# Designing a nanobody against a Kitasatospora DUF7674 protein

Target, a DUF7674 family protein from Kitasatospora (possibly one domain of it): MSRPDWVERLFSVDPILGEDDADLGITLLLARIGTNFSSNIHSIPRESQREILGIAEEVLESGDEEEKAAIATGFLEEILKAWDEGFDLKSLWEFVGPRSRSFCLDWNEFSGVASPEWMHQGQ

Starting nanobody, numbered sequentially along its chain: EVQLVESGGGLVQAGGSLRLSCAASGSISKIYAMGWYRQAPGKQRVVVASIFVNGITDYSNSVKGRFTISRDNAKNTVYLQMNSLKPEDTAVYYCWLRTGRRADYWGQGTQVTVSS

Here is the predicted structure of the unmutated complex.
Amino acid sequence: MSRPDWVERLFSVDPILGEDDADLGITLLLARIGTNFSSNIHSIPRESQREILGIAEEVLESGDEEEKAAIATGFLEEILKAWDEGFDLKSLWEFVGPRSRSFCLDWNEFSGVASPEWMHQGQ
Amino acid sequence: EVQLVESGGGLVQAGGSLRLSCAASGSISKIYAMGWYRQAPGKQRVVVASIFVNGITDYSNSVKGRFTISRDNAKNTVYLQMNSLKPEDTAVYYCWLRTGRRADYWGQGTQVTVSS
């Protein structure tokens, strides 16, 4: 089964995001990408950080249900997990699009985690 | 803590079916995801299927269309219906569960053997 074009676009932004693994479902593939992104954030140029989060937002806007789940449940949940462990999401927040921000706020509420004031700003 | 108990493994001929169950017990907070991994002899443990709190399911490409993951929230139990089994599905199958935003638990595994 081939991946949507945006998956290949995502991998092409920076090799540190890893490589496709044909045996993974798309949601867990995007969770791996989320882990690689957050764990190696300082090795990724700011413009690439913007591009990666821009692709995520595009998928939340116009992807099908499976694609949206890969971004929300796979990629964004891993970033929020990393944030729980000290990842500097605040510095990244200006690149996080409005649909992505809404998911983060909803997931925090669902999870019983308080959203700091800066997560509400810029909406 | 959380304990996971798998059941339903066994020996089956190719083309057959099995249904795995995994019951979670103990001090269980909100379940965020449950799923199955498998490990064939001499290979790394790999994901088979996952089901998330929002109902989204995810499958490895090798099992998509043949395996179905489902859950019973009242029993904290996840199931794996395995149809059209092939010899390459032979492995120890491990139940997996995520509680909270960071806590993962693993079962001890159940053997599935598919003879040709």
């Amino acid at each position: 089964m081939s991946r949507p074009d945006w998956v290949e676009r995502l991998f092409s932004v920076d090799p540190i995001l890893g490589e496709d693994d044909a045996d993974l479902g798309i949601t867990l593939l995007l969770a791996r990408i989320g882990t690689n992104f957050s764990s190696n954030i300082h090795s990724i140029p700011r413009e690439s950080q913007r591009e990666i989060l821009g692709i995520a937002e595009e998928v939340l806007e116009s992807g099908d249900e499976e694609e949206k789940a890969a971004i929300a449940t796979g990629f964004l949940e891993e970033i929020l997990k990393a944030w729980d462990e000290g990842f500097d999401l605040k510095s990244l927040w200006e690149f996080v699009g409005p649909r992505s921000r809404s998911f983060c706020l909803d997931w925090n509420e669902f999870s019983g985690v308080a959203s700091p004031e800066w997560m509400h700003q810029g909406q | 803590e959380v304990q996971l108990v798998e059941s339903g493994g066994g020996l089956v001929q190719a083309g057959g079916s099995l249904r795995l169950s995994c019951a979670a017990s103990g001090s269980i907070s909100k379940i965020y995801a449950m799923g199955w991994y498998r490990q064939a002899p001499g290979k790394q443990r790999v994901v088979v299927a996952s089901i998330f709190v929002n109902g989204i399911t995810d499958y490895s490409n090798s099992v998509k269309g043949r395996f179905t993951i489902s859950r019973d929230n009242a029993k904290n139990t996840v199931y794996l219906q395995m149809n059209s089994l092939k010899p390459e599905d032979t492995a120890v199958y491990y139940c997996w569960l995520r509680t909270g935003r960071r806590a993962d638990y693993w079962g001890q595994g159940t053997q599935v053997t598919v003879s040709s």

Every structure here is computed, and every gain, loss or tie is an estimate rather than a measurement.

## Mutant 1

Problem: How does the starting binder fare with K30S in CDR1 and Y59D in CDR2?

Solution: It ranks lower, so the start remains the running best. Originally, K30 rests on target F110 and hydrogen-bonds to its backbone, while Y59 pairs backbone to backbone with target G25. The mutant cannot be placed reliably, leaving the cause unclear.

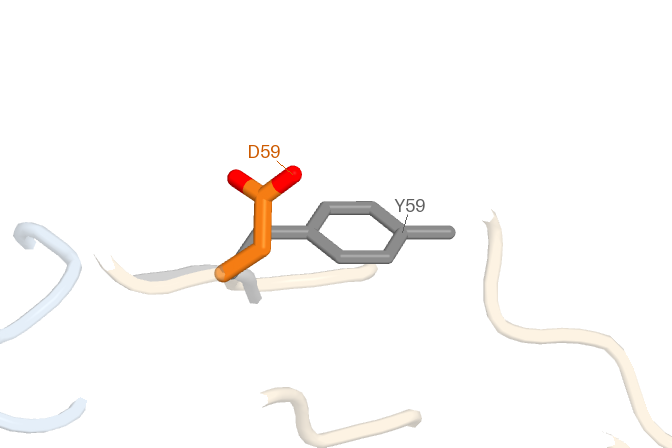
Binder edit Y59D, with no target residue near enough to draw; close-ups show old side chains gray, new ones orange and target residues blue. The close-ups each come from a single predicted structure, whose polar contacts are dashed; some don't hold up in repeat predictions, and the text doesn't count them.

## Mutant 2

Problem: What do N54S in CDR2 and R102I in CDR3 do?

Solution: The pair comes out far ahead in the prediction and becomes the running best. Binder position 54 trades a hydrogen bond with target T73 for a glancing touch, and binder D58 loses its bond to the target L28 backbone. Where R102 lies against target E85, I102 lies against target K81. Removing a positive charge near that lysine may help, though neither edit is tested alone.

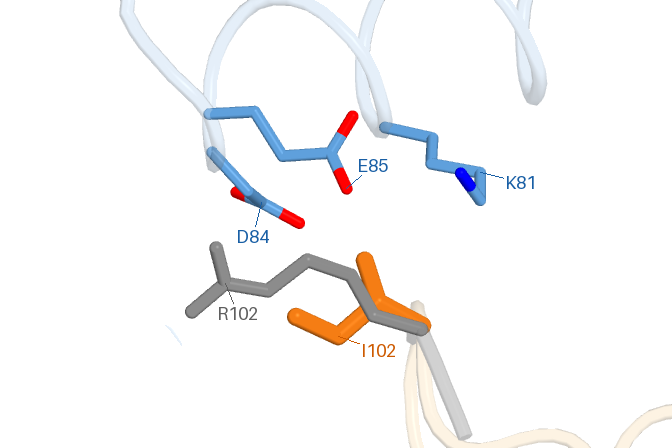
R102I beside target K81, D84 and E85.

## Mutant 3

Problem: Where does a mutant with D58E and Y59S, both in CDR2, rank?

Solution: It is inferior by the score and is dropped. The longer E58 keeps the hydrogen bonds of D58 to target I26 and T27 but loses the one to the target G25 backbone. S59 also lacks the backbone bond from Y59 to that glycine. A looser hold there may outweigh binder F52's new contact with target L28.

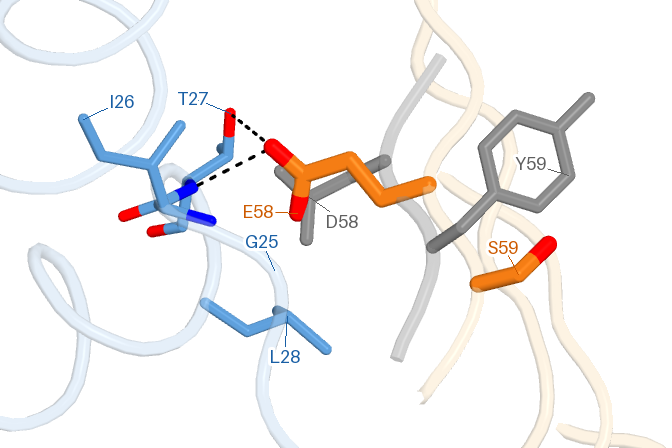
D58E and Y59S with target G25, I26, T27 and L28.

## Mutant 4

Problem: What happens when CDR3 takes R101S and I102M?

Solution: The change is computed to be strongly unfavorable, and no dependable complex emerges. In the running best, R101 forms a salt bridge with target D84, hydrogen-bonds to target N108 and lies along target S111 and V113, while I102 meets target K81. Serine probably cannot replace arginine's charge and reach, although methionine may contribute to the loss.

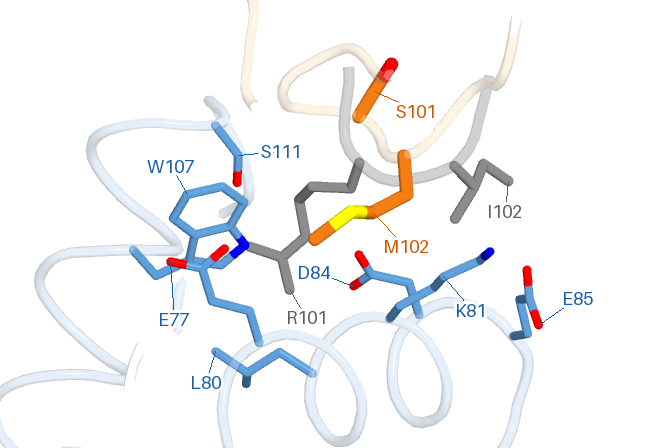
R101S and I102M near target K81, D84, E85 and S111.

## Mutant 5

Problem: How do the CDR2 edits F52R and D58G compare with the running best?

Solution: They rank far lower, with the binder's placement uncertain. Binder F52 covers target T27 and T73, and D58 hydrogen-bonds along the target backbone from G25 to T27. Putting a charge in place of the ring or deleting the carboxylate could each disrupt this patch.

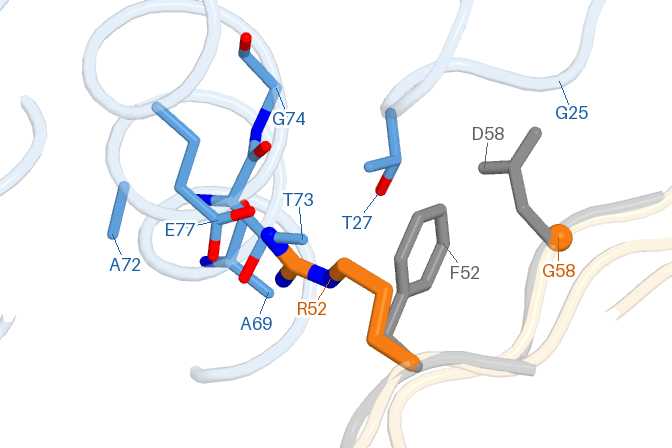
F52R and D58G laid onto the earlier pose, near target G25, T27 and T73.

## Mutant 6

Problem: What is the effect of V53A alone, in CDR2?

Solution: The mutant comes out behind in the prediction, so valine stays. Binder V53 touches both W107 and F110 of the target, whereas alanine reaches only F110. The branched side chain seems to fill space against these aromatic residues that a methyl group leaves empty.

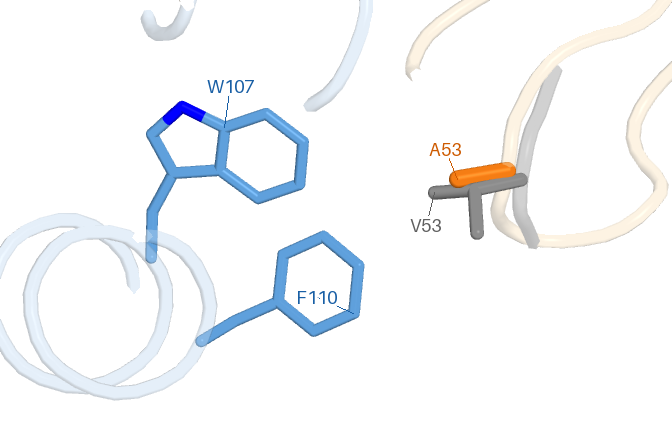
V53A against target W107 and F110.

## Mutant 7

Problem: How does the binder respond to R101K in CDR3?

Solution: It is far inferior by the score and has no trustworthy bound arrangement. Lysine keeps the positive charge, so charge alone appears insufficient. Arginine's longer side chain ends in a flat group with several hydrogen-bond donors, which probably lets it engage target D84 and N108 together.

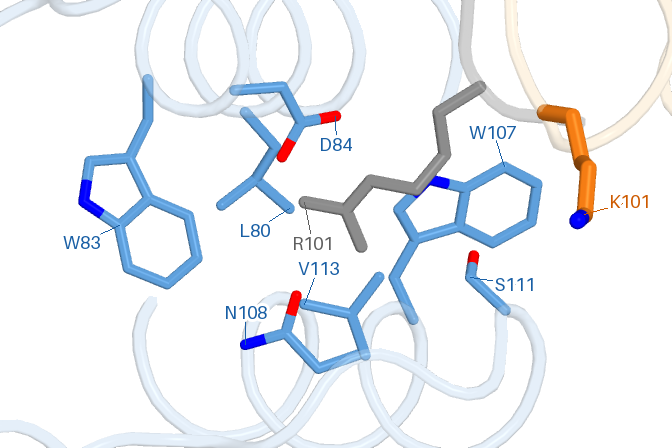
R101K laid onto the earlier pose, near target D84, N108, S111 and V113.

## Mutant 8

Problem: What comes of pairing I56R with Y59N in CDR2?

Solution: The pair falls far behind in the prediction, which offers no reliable new contacts. Binder I56 sits against target A69, a small nonpolar surface that may suit arginine poorly. Y59N could also disturb the backbone bond to target G25.

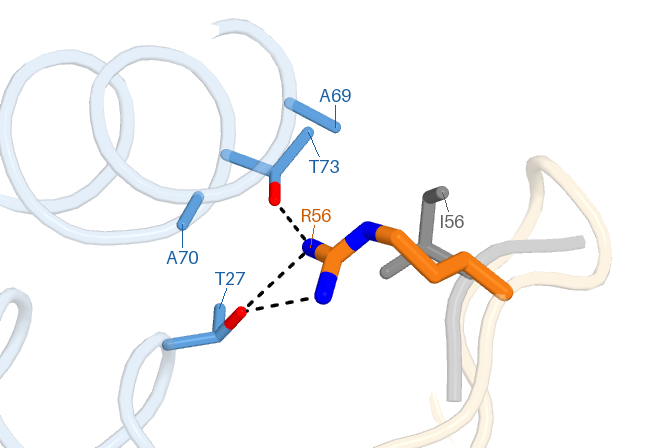
I56R near target T27, A69, A70 and T73.

## Mutant 9

Problem: Where do D58S in CDR2 and R101G in CDR3 leave the design?

Solution: It ranks far lower and cannot be positioned with confidence. Both edits shorten charged side chains: D58 bonds to the target's G25 to T27 stretch, and R101 to target D84 and N108. The binder plausibly loses an anchor in each place.

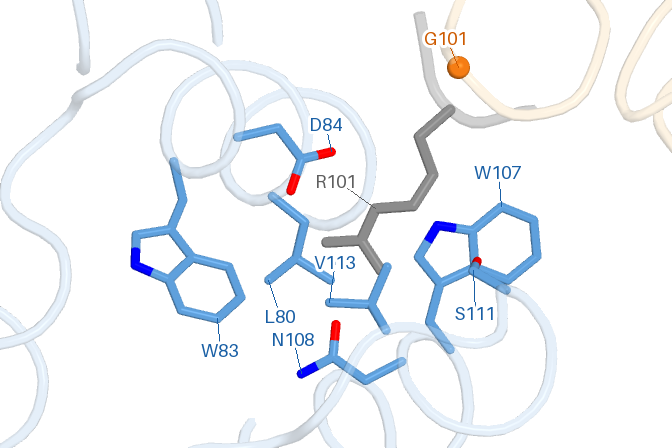
R101G laid onto the earlier pose, near target D84, W107 and N108.

## Mutant 10

Problem: What if CDR2 carries V53P and Y59R?

Solution: The result is computed to be highly unfavorable, without a settled binding geometry. V53 normally meets target W107 and F110, and Y59 bonds to target G25. Proline restricts the backbone and may reshape the loop, but its effect cannot be separated from that of Y59R.

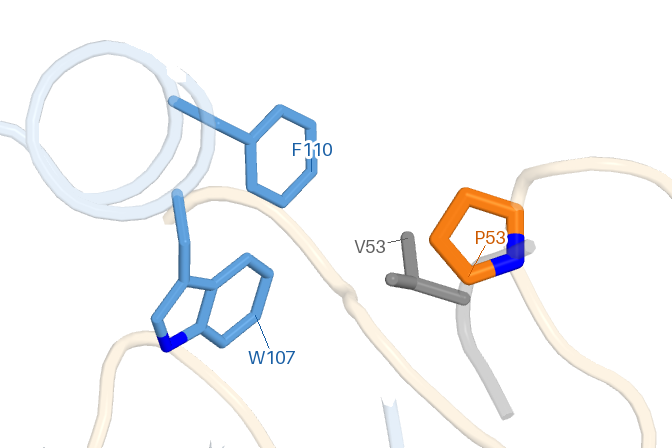
V53P beside target W107 and F110.

## Mutant 11

Problem: How do I56Y and D58L, both in CDR2, fare?

Solution: They are much inferior by the score, and the complex is too uncertain to read. Leucine resembles D58 in shape but cannot make its side-chain hydrogen bonds around target T27. Tyrosine may also be too bulky where I56 meets target A69.

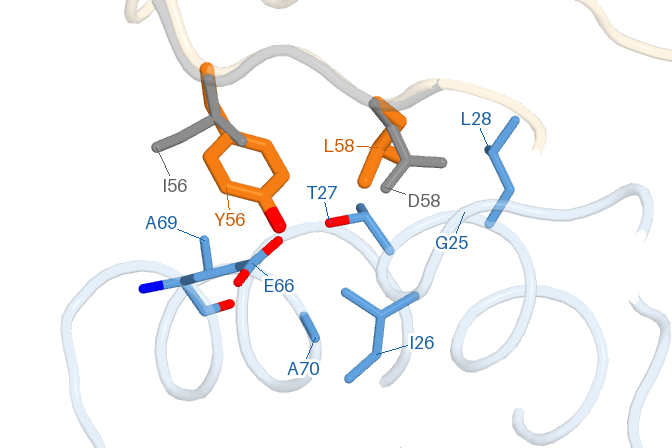
D58L and I56Y laid onto the earlier pose, near target G25, I26, T27 and A69.

## Mutant 12

Problem: What follows from S54T in CDR2 with I102G in CDR3?

Solution: This mutant ranks far lower and is set aside. T54 only grazes target T73, as serine does, while G102 gives up most of isoleucine's contact with target K81. Binder Y32 also leaves target F110 and S111 for target T73 and E77. Lost packing and this rearrangement may both be costly.

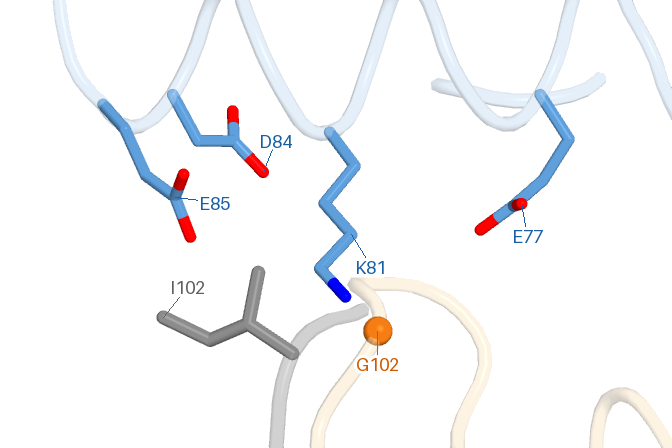
I102G with target E77, K81, D84 and E85.

## Mutant 13

Problem: What does the single CDR1 edit K30Q do?

Solution: It is computed to be favorable and joins N54S and R102I in the running best. Q30 stays against target F110 without lysine's hydrogen bond to that backbone, and binder framework residue N61 gains contact with target D23. These contacts do not clearly explain the gain, but the lysine's bond appears dispensable.

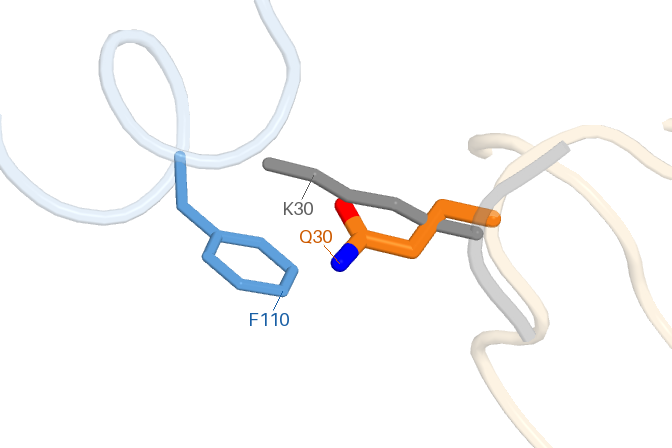
K30Q next to target F110.

## Mutant 14

Problem: How does T57I in CDR2 affect the ranking?

Solution: The mutant ranks about level with the running best and is not carried forward. Neither threonine nor isoleucine keeps a lasting contact with the target, which fits the tie. An added contact between binder I102 and target D84 brings no evident benefit.

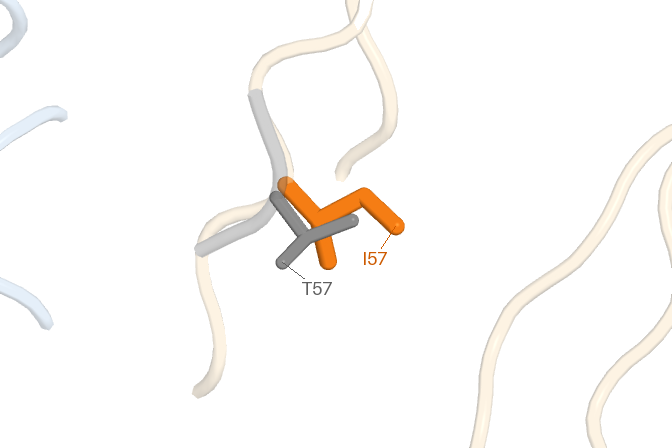
T57I, with no target residue close enough to show.

## Mutant 15

Problem: What does V53A in CDR2 do now that the binder carries Q30?

Solution: It comes out far behind in the prediction. Alanine again keeps target F110 and loses target W107, and this time binder D58 also loses its bond to the target I26 backbone. The repeated result suggests that valine's reach to the tryptophan matters.

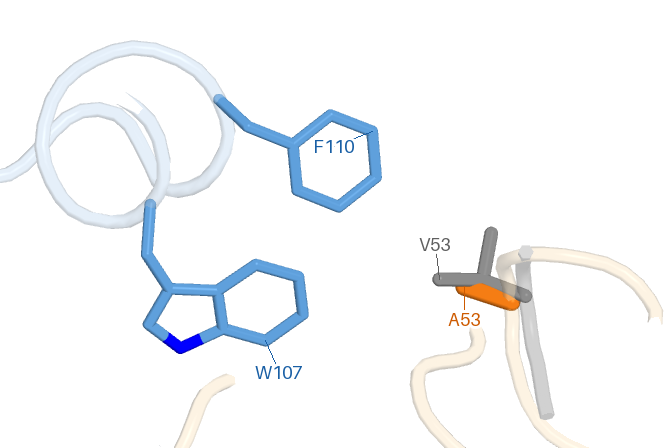
V53A with target W107 and F110.

## Mutant 16

Problem: Where do Q30Y in CDR1 and S54D in CDR2 rank?

Solution: They rank far lower, with no credible placement on the target. Beforehand, Q30 rests on target F110 and S54 skims target T73. Tyrosine may crowd the first site, or aspartate may bring an unsuitable charge to the second.

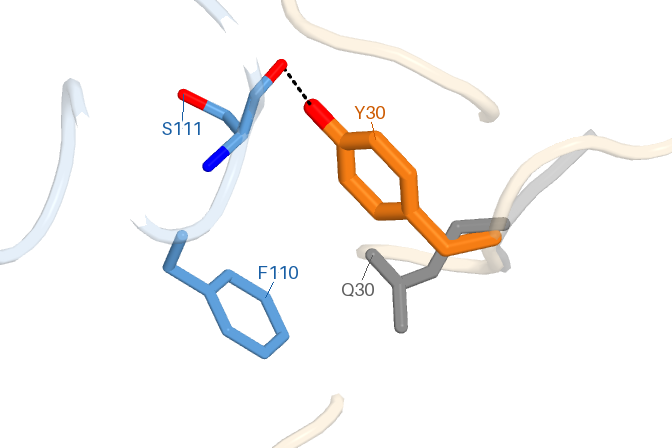
Q30Y near target F110 and S111.

## Mutant 17

Problem: What results from Y32A in CDR1 and Y59W in CDR2?

Solution: Together they are computed to be very unfavorable. Binder Y32 touches target W107, F110 and S111 and hydrogen-bonds to the last, while A32 retains only W107. W59 preserves the backbone bond to target G25, so the missing Y32 ring is a plausible but unproven cause. Elsewhere, hydrogen bonds to target D23 and T27 disappear, despite added contacts with target A22, L28 and W107.

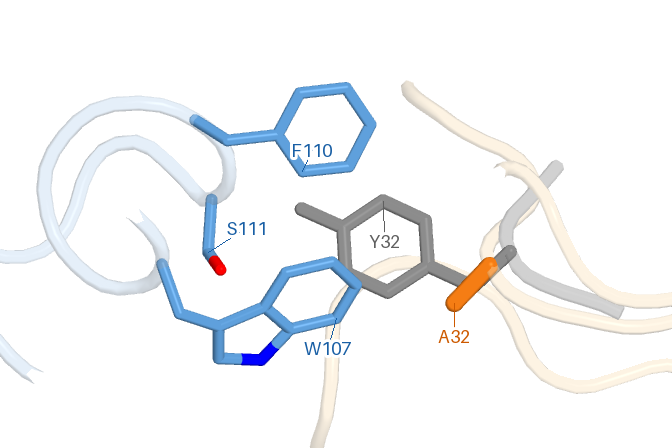
Y32A beside target W107, F110 and S111.

## Mutant 18

Problem: How does the binder fare with S54R and I56V in CDR2?

Solution: It is superior by the score and becomes the running best. Whereas S54 hardly reaches target T73, R54 forms a salt bridge with target D106 and lies against target W107 and F110. V56 keeps isoleucine's contact with target A69 and adds T73, while binder Y32 loses its hydrogen bond to target S111. The new charge pair may help, which would also fit the loss with S54D, but neither edit is isolated.

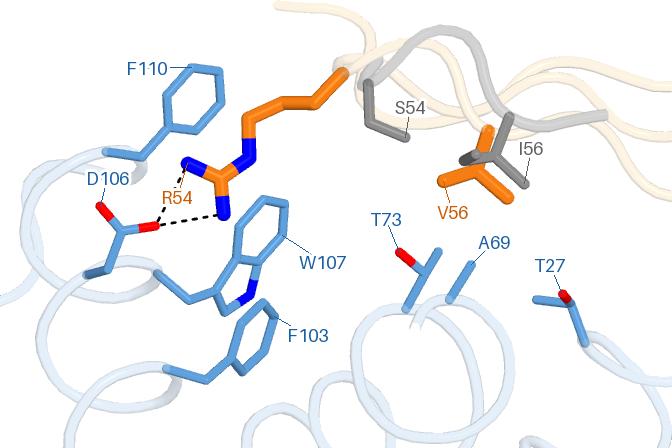
S54R and I56V with target A69, T73, D106, W107 and F110.

## The resulting design

The overall best carries K30Q, N54R, I56V and R102I. It ranks far higher than the start, and its interface is predicted with confidence.

Its sequence: EVQLVESGGGLVQAGGSLRLSCAASGSISQIYAMGWYRQAPGKQRVVVASIFVRGVTDYSNSVKGRFTISRDNAKNTVYLQMNSLKPEDTAVYYCWLRTGRIADYWGQGTQVTVSS

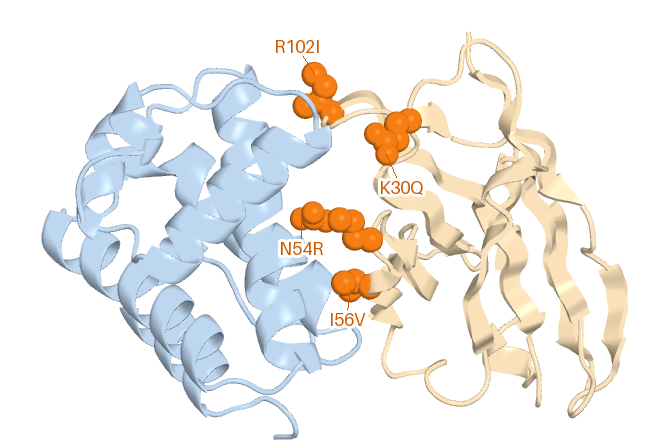
The whole final complex, with the target pale blue, the binder pale orange and side chains that differ from the start as orange spheres.

## What this target wants from a binder

The predictions favor arginine at binder position 101, facing target D84 and N108, and valine at 53, against target W107 and F110. Single edits support both. Around the same aromatic patch they favor glutamine over lysine at binder position 30 and, on the evidence of paired edits, tyrosine at 32 and an arginine at 54 that reaches target D106.

Paired edits also point to aspartate at binder position 58 for the target backbone around I26 and T27, and phenylalanine at 52 over target T27 and T73. Branched nonpolar side chains appear to suit binder positions 56, by target A69, and 102, by target K81. In the final model, binder framework residues S60, N61 and S62 hold target D23, while binder K64 and R98 form salt bridges with target E66 and E78, though no edit tests them.

The predictions argue against trimming binder V53 to alanine or replacing R101, even with lysine. More tentatively, they disfavor shrinking Y32, replacing D58, adding bulk at 56 and placing an acid at 54. Every mutant that alters binder Y59 also ranks lower, though always alongside another edit.